# Mutating a minibinder against a Nocardia HEPN domain protein

The starting design is a 65-residue minibinder set against a SAV-6107-like HEPN domain-containing protein from Nocardia. All structures and binding outcomes here are computed, not measured.

Target: MFDLCEGRKGQQMAGRNDGREHAGHDGRAGGLLRQADALLTDSAWEHEPGERFRTAYLAALRGAGAMIALTGADRAPRARSRSAWVLLRRASPEFAMWADYFEAHSQLRADLEAGLDRAITDTRADEFCSRVGAFLYDVDDALVAAAKTRPQPSRDRDMTA

Starting binder: DVEIEFDVEERGNNRTQAARIRDDRGPRYVFFEEYILEDGDFVDPDNPDDLDEAIDYLTEEFLDR

Folding the sequences together gives this model.
């Protein structure tokens, strides 16, 4: 019965310990963030830096998905793109710089998928994982903030325009 | 002018499926795993129907102007 509960639900986030668990249980956005946390944790076990980067990139995608689900950006009338990075930018202006950052990694991902193992060093992979962690921390903050105000008609502040 | 080259390979050992986009912003890759279906799930590149939808999304986004 050993469970590797090595910090499911983002142990670093446990220090906040507030509405995060409520947001984490509230449906699609919380589920995607939990998937993101699990993927980022898995990336720490990848000994190859290319695989570490790839797994962390998938974690970032799930974090973007959480924001998109939270805000409904993929259902907006003006959403012409179904790309997670484009939708993340539309979901919240506060996340536009994150969307730009992750979208800019497409060439590196292409190089790694083509089998260029020397495309990334351990140091760069670890830096990327750290940035993903910071991104997921910001996503968690957004879910917590929405949970504190969501049961009420304060939606016009948090809803997409 | 926009050029799209779909780099779609059947699932092998971790092959990623993407499109190479070339427009006035220059060349870049857009990976199908980055796309979100209408039900809110991410495209599964191993699912041919999901892949077809991703191709349609890309085509509409970049060529339907």
């Amino acid at each position: 019965m050993f469970d590797l509960c090595e910090g499911r639900k983002g142990q670093q986030m446990a220090g906040r310990n507030d509405g995060r668990e409520h947001a984490g249980h509230d449906g699609r956005a919380g589920g995607l963030l939990r998937q993101a946390d699990a993927l980022l944790t898995d990336s720490a076990w990848e000994h190859e830096p290319g695989e570490r980067f790839r797994t962390a990139y998938l974690a970032a995608l799930r974090g973007a998905g959480a924001m998109i689900a939270l805000t409904g950006a993929d259902r907006a009338p003006r959403a012409r793109s179904r790309s997670a990075w484009v939708l993340l930018r539309r979901a919240s202006p506060e996340f536009a710089m994150w969307a730009d950052y992750f979208e800019a990694h497409s060439q590196l991902r292409a190089d790694l998928e083509a089998g260029l193992d020397r495309a990334i060093t351990d140091t760069r992979a670890d830096e990327f994982c750290s940035r993903v962690g910071a991104f997921l921390y910001d996503v968690d903050d957004a879910l917590v903030a929405a949970a504190k105000t969501r049961p009420q008609p304060s939606r016009d502040r948090d809803m997409t325009a | 002018d926009v050029e799209i080259e779909f780099d779609v390979e059947e699932r092998g050992n971790n092959r990623t499926q993407a499109a190479r986009i070339r427009d006035d912003r220059g060349p870049r890759y857009v990976f199908f795993e980055e796309y979100i279906l209408e039900d809110g799930d991410f495209v599964d590149p191993d699912n041919p129907d999901d892949l077809d939808e991703a191709i349609d999304y890309l085509t509409e986004e970049f060529l339907d102007r």

The binder's strands lie against a target helix, with Tyr29 and Phe31 near target Ser106 and Ala110. A long binder loop follows, in which Glu34 and Ile36 pair backbones with target Ala84 and Arg82, and Phe42 rests on target Leu61, Arg62, Gly65 and Ala84. The binder's helix adds contacts to target Ser81 and Arg82.

Each round mutates the current lead, the best-ranked binder so far.

## Round 1: I36L

Loop residue Ile36 packs against target Ile68 and Ala84. Is I36L predicted to lose affinity?

Result: No, predicted affinity is preserved, and the lead stays. Leucine gives up Ala84 but keeps Ile68 and the backbone bonds to target Arg82, which may matter more than side-chain branching.

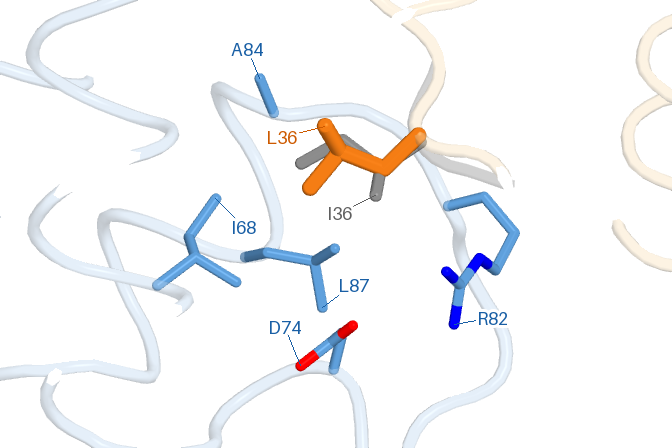
I36L near target Ile68, Arg82 and Ala84, with the old side chain gray, the new one orange and target residues blue. Dashes in these pictures mark polar contacts in a single prediction; the description keeps to bonds found in a majority of the models.

## Round 2: E34D

Loop residue Glu34 hydrogen-bonds to target Tyr57, touches Leu61 and pairs backbones with Ala84. Is E34D predicted to improve on the current lead?

Result: Yes, and it is carried forward. Asp34 trades target Tyr57 for a hydrogen bond to Trp85 and a salt bridge with Arg109. The shorter acid seems better placed, although binder Tyr29 loses some contact.

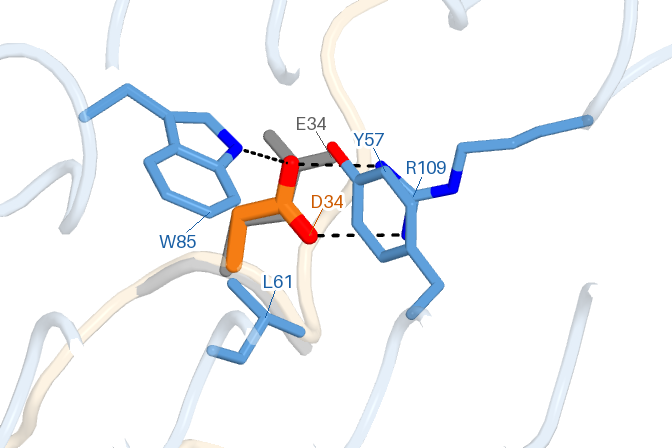
E34D among target Tyr57, Leu61, Trp85 and Arg109.

## Round 3: N14R

Asn14, on the second strand, has no lasting target contact. True or false: N14R would cost predicted binding.

Result: False; predicted binding is retained, and the lead is unchanged. The arginine finds no stable partner either.

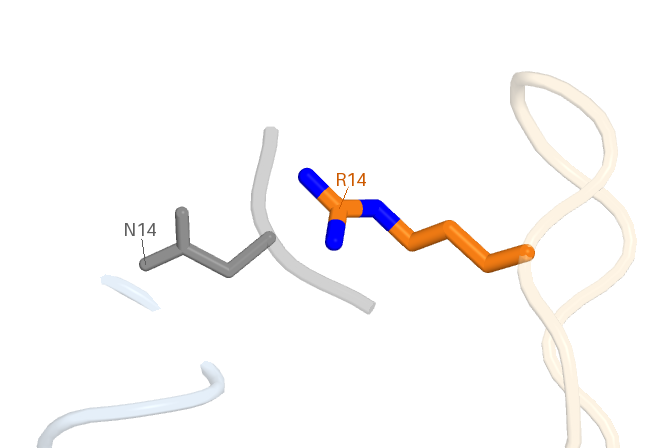
N14R, with the old binder overlaid on the new pose and no target residue close enough to draw.

## Round 4: Y29R + Y35F

Strand residue Tyr29 rests on target Ala110, and loop residue Tyr35 on target Arg82 and Ser83. Is Y29R + Y35F predicted to be affinity-enhancing, affinity-reducing or neutral?

Result: Strongly affinity-reducing in the model. Both replacements keep those partners, so the contacts leave the drop unexplained and neither can be singled out.

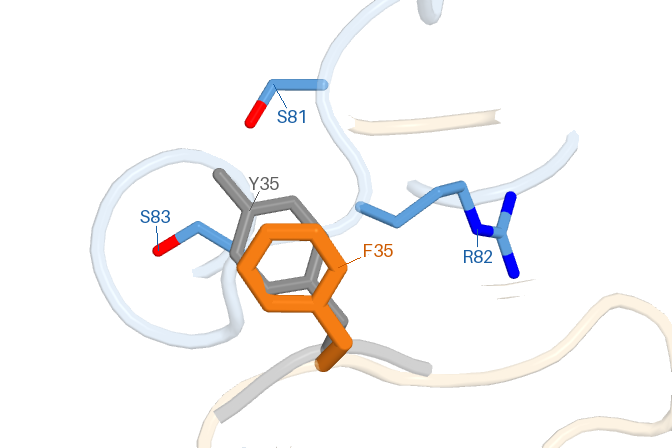
Y35F beside target Ser81, Arg82 and Ser83.

## Round 5: L37F + E61D

Loop residue Leu37 bonds to target Arg82 through its backbone, and helix residue Glu61 hydrogen-bonds to target Ser81. Does L37F + E61D lose predicted affinity?

Result: No, it is computed to hold about level, and the lead stays. Both bonds survive, plausibly because one needs only backbone and the other still has a carboxylate.

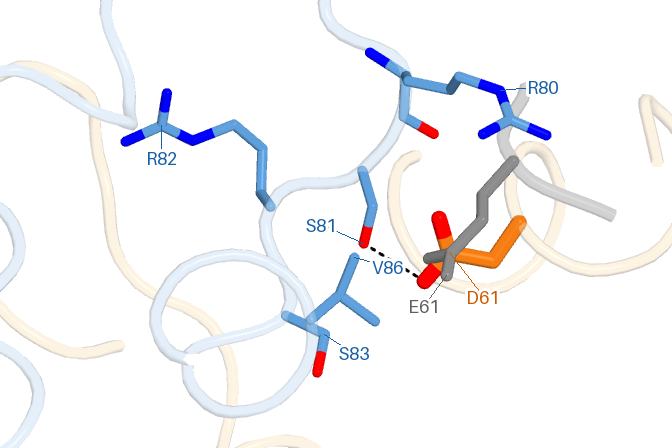
E61D near target Arg80, Ser81 and Arg82.

## Round 6: F31E + L37E

Phe31, on the third strand, covers target Ser106, Arg109, Ala110 and Glu113, while Leu37 makes its backbone bond. Is F31E + L37E a predicted improvement?

Result: No, a large step backward, with no reliable placement on the target. Swapping a packed ring for an acid near target Glu113 could be costly, but L37E may contribute.

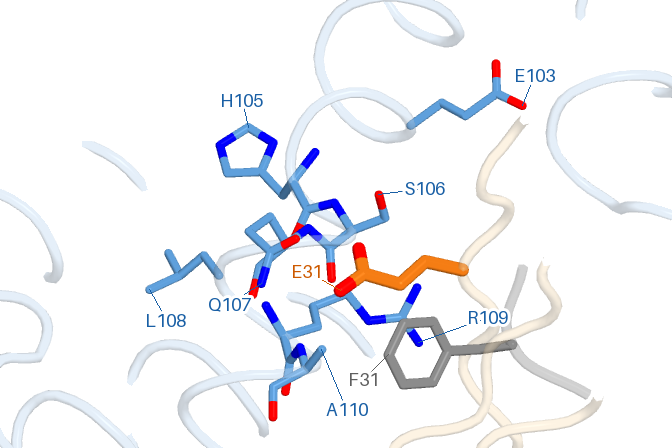
F31E near target Ser106, Arg109 and Ala110, with the variant overlaid on the earlier pose.

## Round 7: E33P + F42W

In the loop, Glu33 forms a salt bridge with target Arg109, and Phe42 sits against target Leu61, Arg62, Gly65 and Ala84. True or false: E33P + F42W would weaken predicted binding.

Result: True; predicted binding falls sharply, and the pose is uncertain. Proline removes a charge and constrains the backbone, while tryptophan may be too bulky. Either could be responsible.

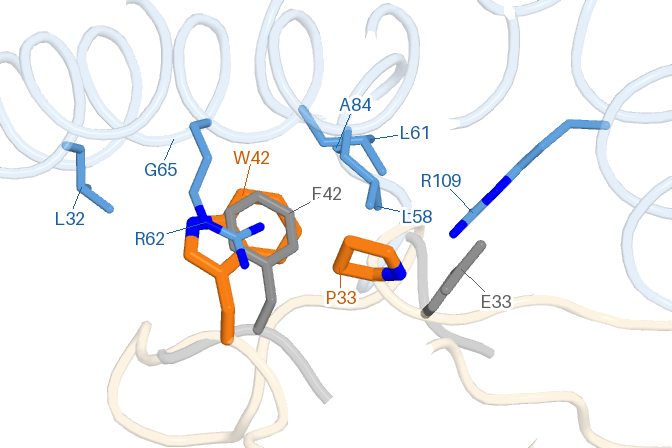
E33P + F42W with target Leu61, Arg62, Gly65, Ala84 and Arg109.

## Round 8: T16H + D34L

Strand residue Thr16 has no persistent contact in this lead, while Asp34 engages target Leu61, Ala84, Trp85 and Arg109. Classify the predicted effect of T16H + D34L: enhancing, reducing or neutral.

Result: Strongly reducing, and no trustworthy pose emerges. Leucine cannot form a salt bridge, making D34L the likelier cause, though it is not tested alone.

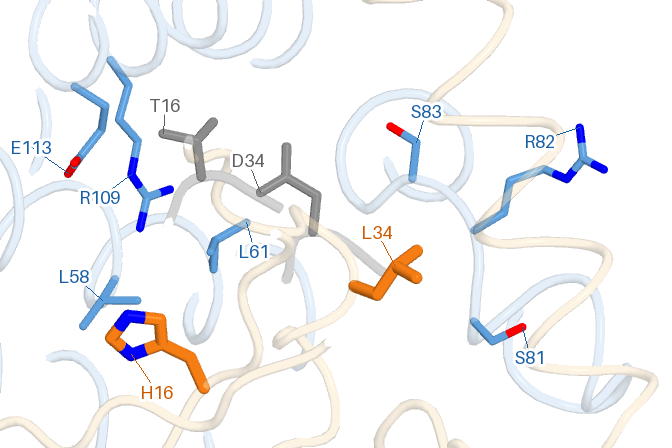
T16H + D34L with target Leu61, Arg109 and Glu113.

## Round 9: R25A

Loop residue Arg25 makes no regular target contact. Is R25A expected to lose affinity?

Result: No, predicted affinity is preserved, and the lead stays. Alanine also finds no partner, suggesting little role in the interface.

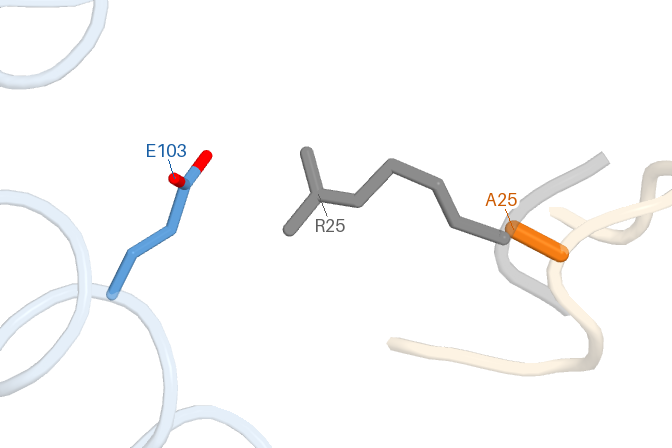
R25A with target Glu103.

## Round 10: Y35L + L37W

Tyr35 lies against target Arg82 and Ser83, and Leu37's backbone bonds to that arginine. Should Y35L + L37W be predicted to beat the current lead?

Result: No, it ranks far lower. The pose shifts, Leu35 misses target Ser83, and binder residues 36 and 37 each lose a backbone bond to target Arg82. New packing by Trp37 on that arginine apparently cannot compensate.

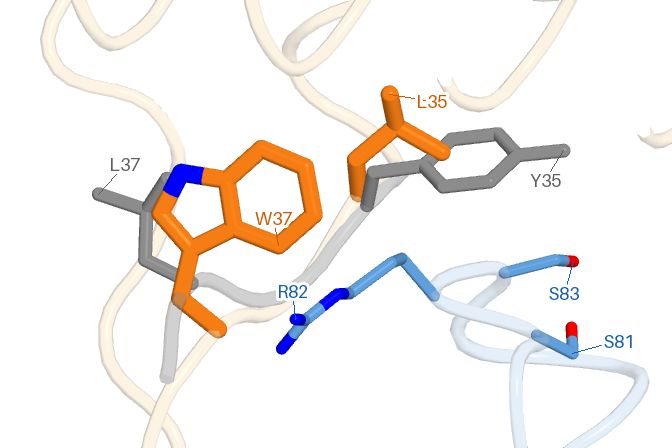
Y35L + L37W beside target Ser81, Arg82 and Ser83.

## Round 11: E9L + N14R

Glu9 and Asn14, on the first two strands, both lack lasting target contacts. True or false: E9L + N14R would cost predicted binding.

Result: False; it gains predicted binding and becomes the current lead. Leu9 packs on target Ala110, Glu113 and Ala114. Arg14 forms salt bridges with target Glu51 and Glu113, despite nearby Arg54. Binder Glu10 also pairs backbones with target Glu113, and binder Arg11 reaches target Glu51 and Leu112.

N14R alone was neutral, so replacing the acid at position 9 may let these strands settle onto the acidic patch. E9L is not tested alone.

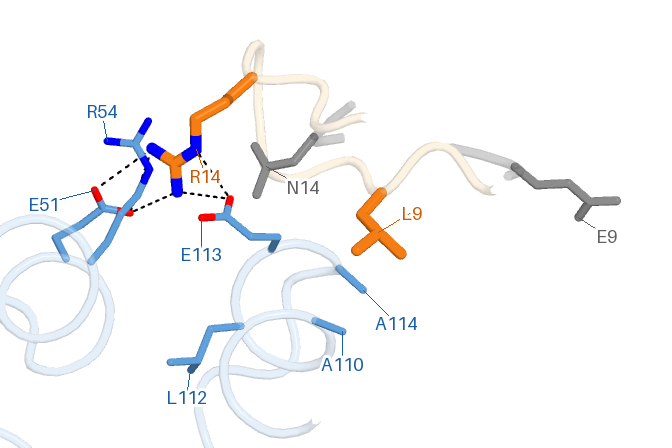
E9L + N14R near target Glu51, Arg54, Ala110, Glu113 and Ala114.

## Round 12: R28Y + L37D

The binder's strand residue Arg28 only grazes target Ser106, and Leu37 holds target Arg82 by its backbone. Is R28Y + L37D predicted to be enhancing, reducing or neutral for affinity?

Result: Affinity-enhancing in the model, and both mutations are carried forward. The two positions keep the same contacts, which do not explain the gain. A more negative binder may suit the target's arginines, but neither mutation can take sole credit.

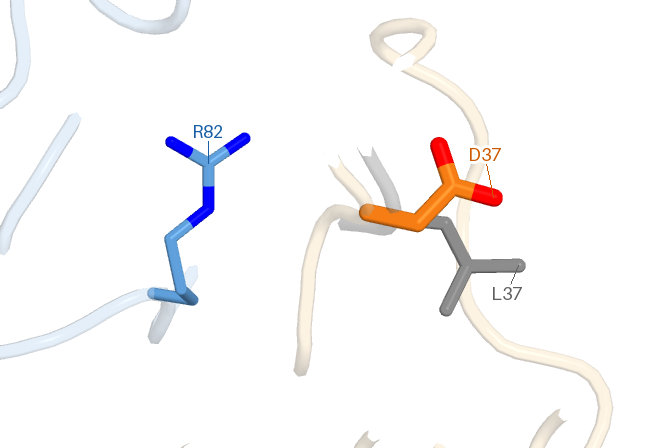
L37D beside target Arg82.

## Round 13: R65K

The binder's terminal Arg65 touches target Arg80, bringing like charges together. Does R65K lose predicted affinity?

Result: No, it is computed to be about equal, and the lead stays. Lysine makes no sustained contact, so lost packing and relieved repulsion may be minor or cancel.

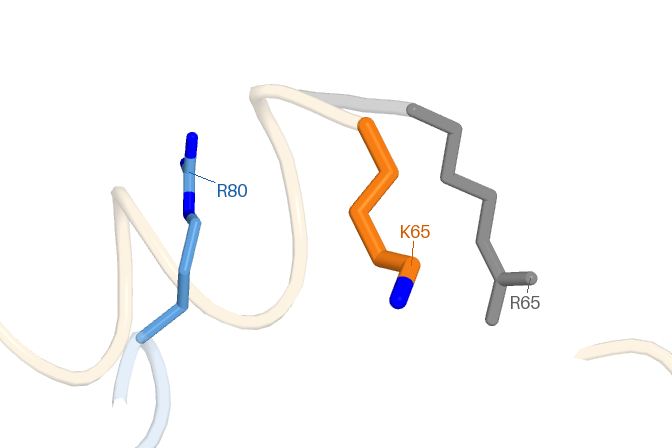
R65K near target Arg80.

## Round 14: F62Y

Phe62, in the binder's helix, has no consistent target contact. Is F62Y a predicted improvement on the current lead?

Result: No, roughly equal, and it is not kept. The added hydroxyl finds no stable target partner.

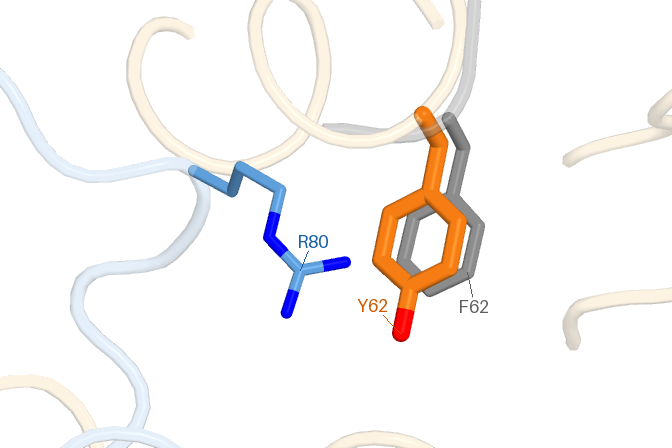
F62Y near target Arg80.

## Round 15: E61N

Binder Glu61 packs against target Ser81 and hydrogen-bonds to it. True or false: E61N would cost predicted binding.

Result: True; much predicted binding is lost. Asparagine only brushes target Arg80 and Ser81, and the hydrogen bond disappears. Similarly sized aspartate kept that bond in round 5, on an earlier lead, so charge may matter beside this arginine-rich loop.

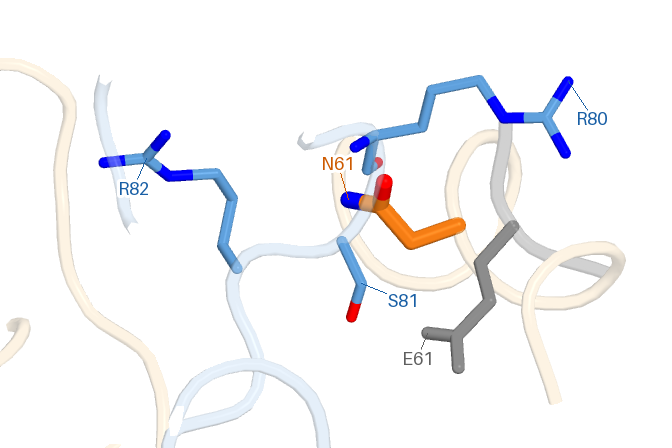
E61N near target Arg80, Ser81 and Arg82.

## Round 16: R14N + Y57I

Arg14 forms salt bridges with target Glu51 and Glu113, and the binder's helix residue Tyr57 packs on target Arg82. Classify the predicted effect of R14N + Y57I: enhancing, reducing or neutral.

Result: Strongly reducing. Asn14 loses both bridges, and binder Arg11 rearranges, releasing target Leu112 and Asp117. Ile57 still touches target Arg82. The missing bridges are a plausible cause, though losing the ring may also hurt.

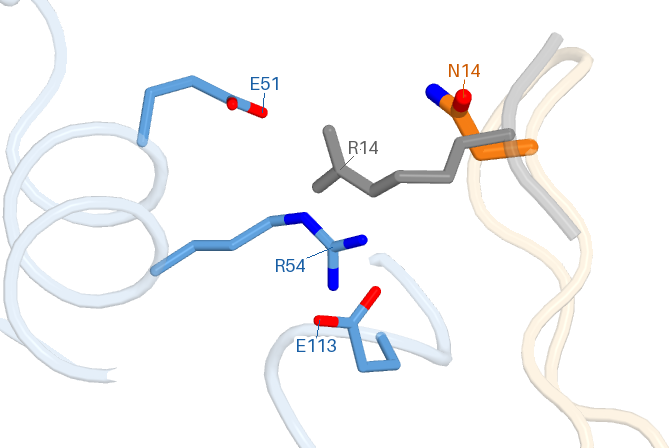
R14N near target Glu51, Arg54 and Glu113.

## Round 17: Y35R + E61D

Tyr35 contacts target Arg82 and Ser83, and Glu61 bonds to target Ser81. Is Y35R + E61D expected to lose affinity?

Result: Yes, predicted affinity drops steeply. Arg35 touches only target Arg82, a like charge, and Asp61 makes just glancing contacts. E61D was tolerated in round 5, which casts suspicion on Y35R, although the lead has since changed.

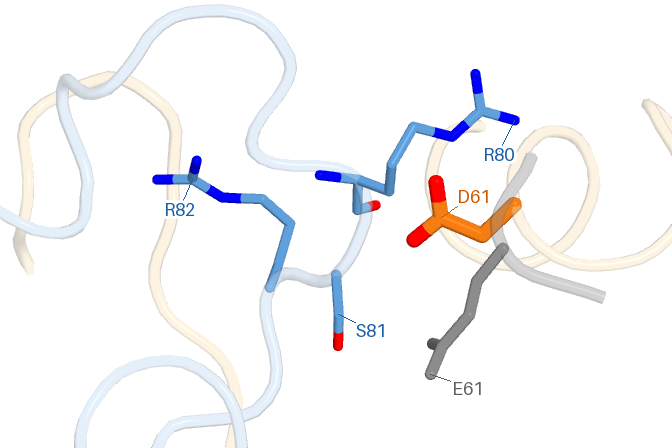
E61D beside target Arg80, Ser81 and Arg82.

## Round 18: D34L + R65A

Asp34 contacts target Leu61 and Ala84 and forms a salt bridge with Arg109, while Arg65 touches target Arg80. Is D34L + R65A predicted to improve on the current lead?

Result: No, it is a large step backward, with no dependable pose. This echoes round 8, and the contact at position 65 proved dispensable in round 13, so the evidence points toward D34L.

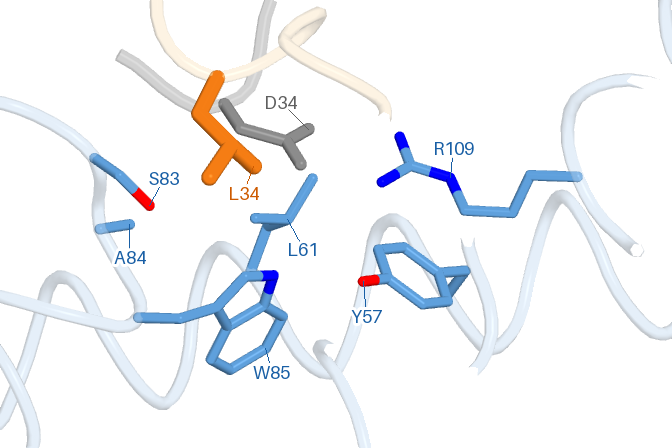
D34L near target Leu61, Ala84, Trp85 and Arg109, with the variant overlaid on the earlier pose.

## The best design

The round 12 design is best overall, carrying E9L + N14R + R28Y + E34D + L37D. It is predicted to bind far better than the start, with a confidently modelled interface.

Final binder: DVEIEFDVLERGNRRTQAARIRDDRGPYYVFFEDYIDEDGDFVDPDNPDDLDEAIDYLTEEFLDR

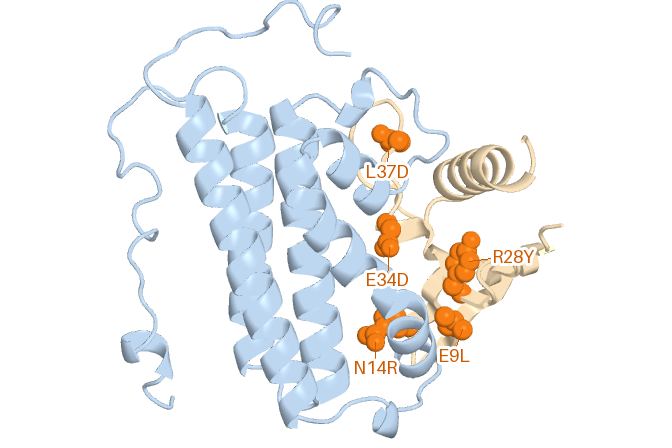
The final complex, with the target pale blue, the binder pale orange and side chains that differ from the start as orange spheres.

## What this target wants from a binder

The predictions favor acids toward the target's basic regions. Binder Asp34 outperforms glutamate and joins Glu33 at target Arg109, while Glu61 holds target Ser81 beside Arg80 and Arg82. Binder Asp41 pairs with target Arg28. At the acidic patch around target Glu51 and Glu113, they favor binder Arg11 and Arg14, with nonpolar Leu9 on the neighboring alanines.

They also favor preserving the binder loop's backbone bonds to target Arg82 and Ala84. Position 36 accepts isoleucine or leucine, and the best design has aspartate at 37. The binder's aromatic Tyr29, Phe31, Tyr35, Phe42 and Tyr57 are best kept: every variant altering one ranks far lower, although each includes a second mutation.

The clearest changes to avoid are asparagine at 61 and leucine at 34, with proline at 33 also suspect. The single substitutions at binder positions 25, 62 and 65 make little predicted difference.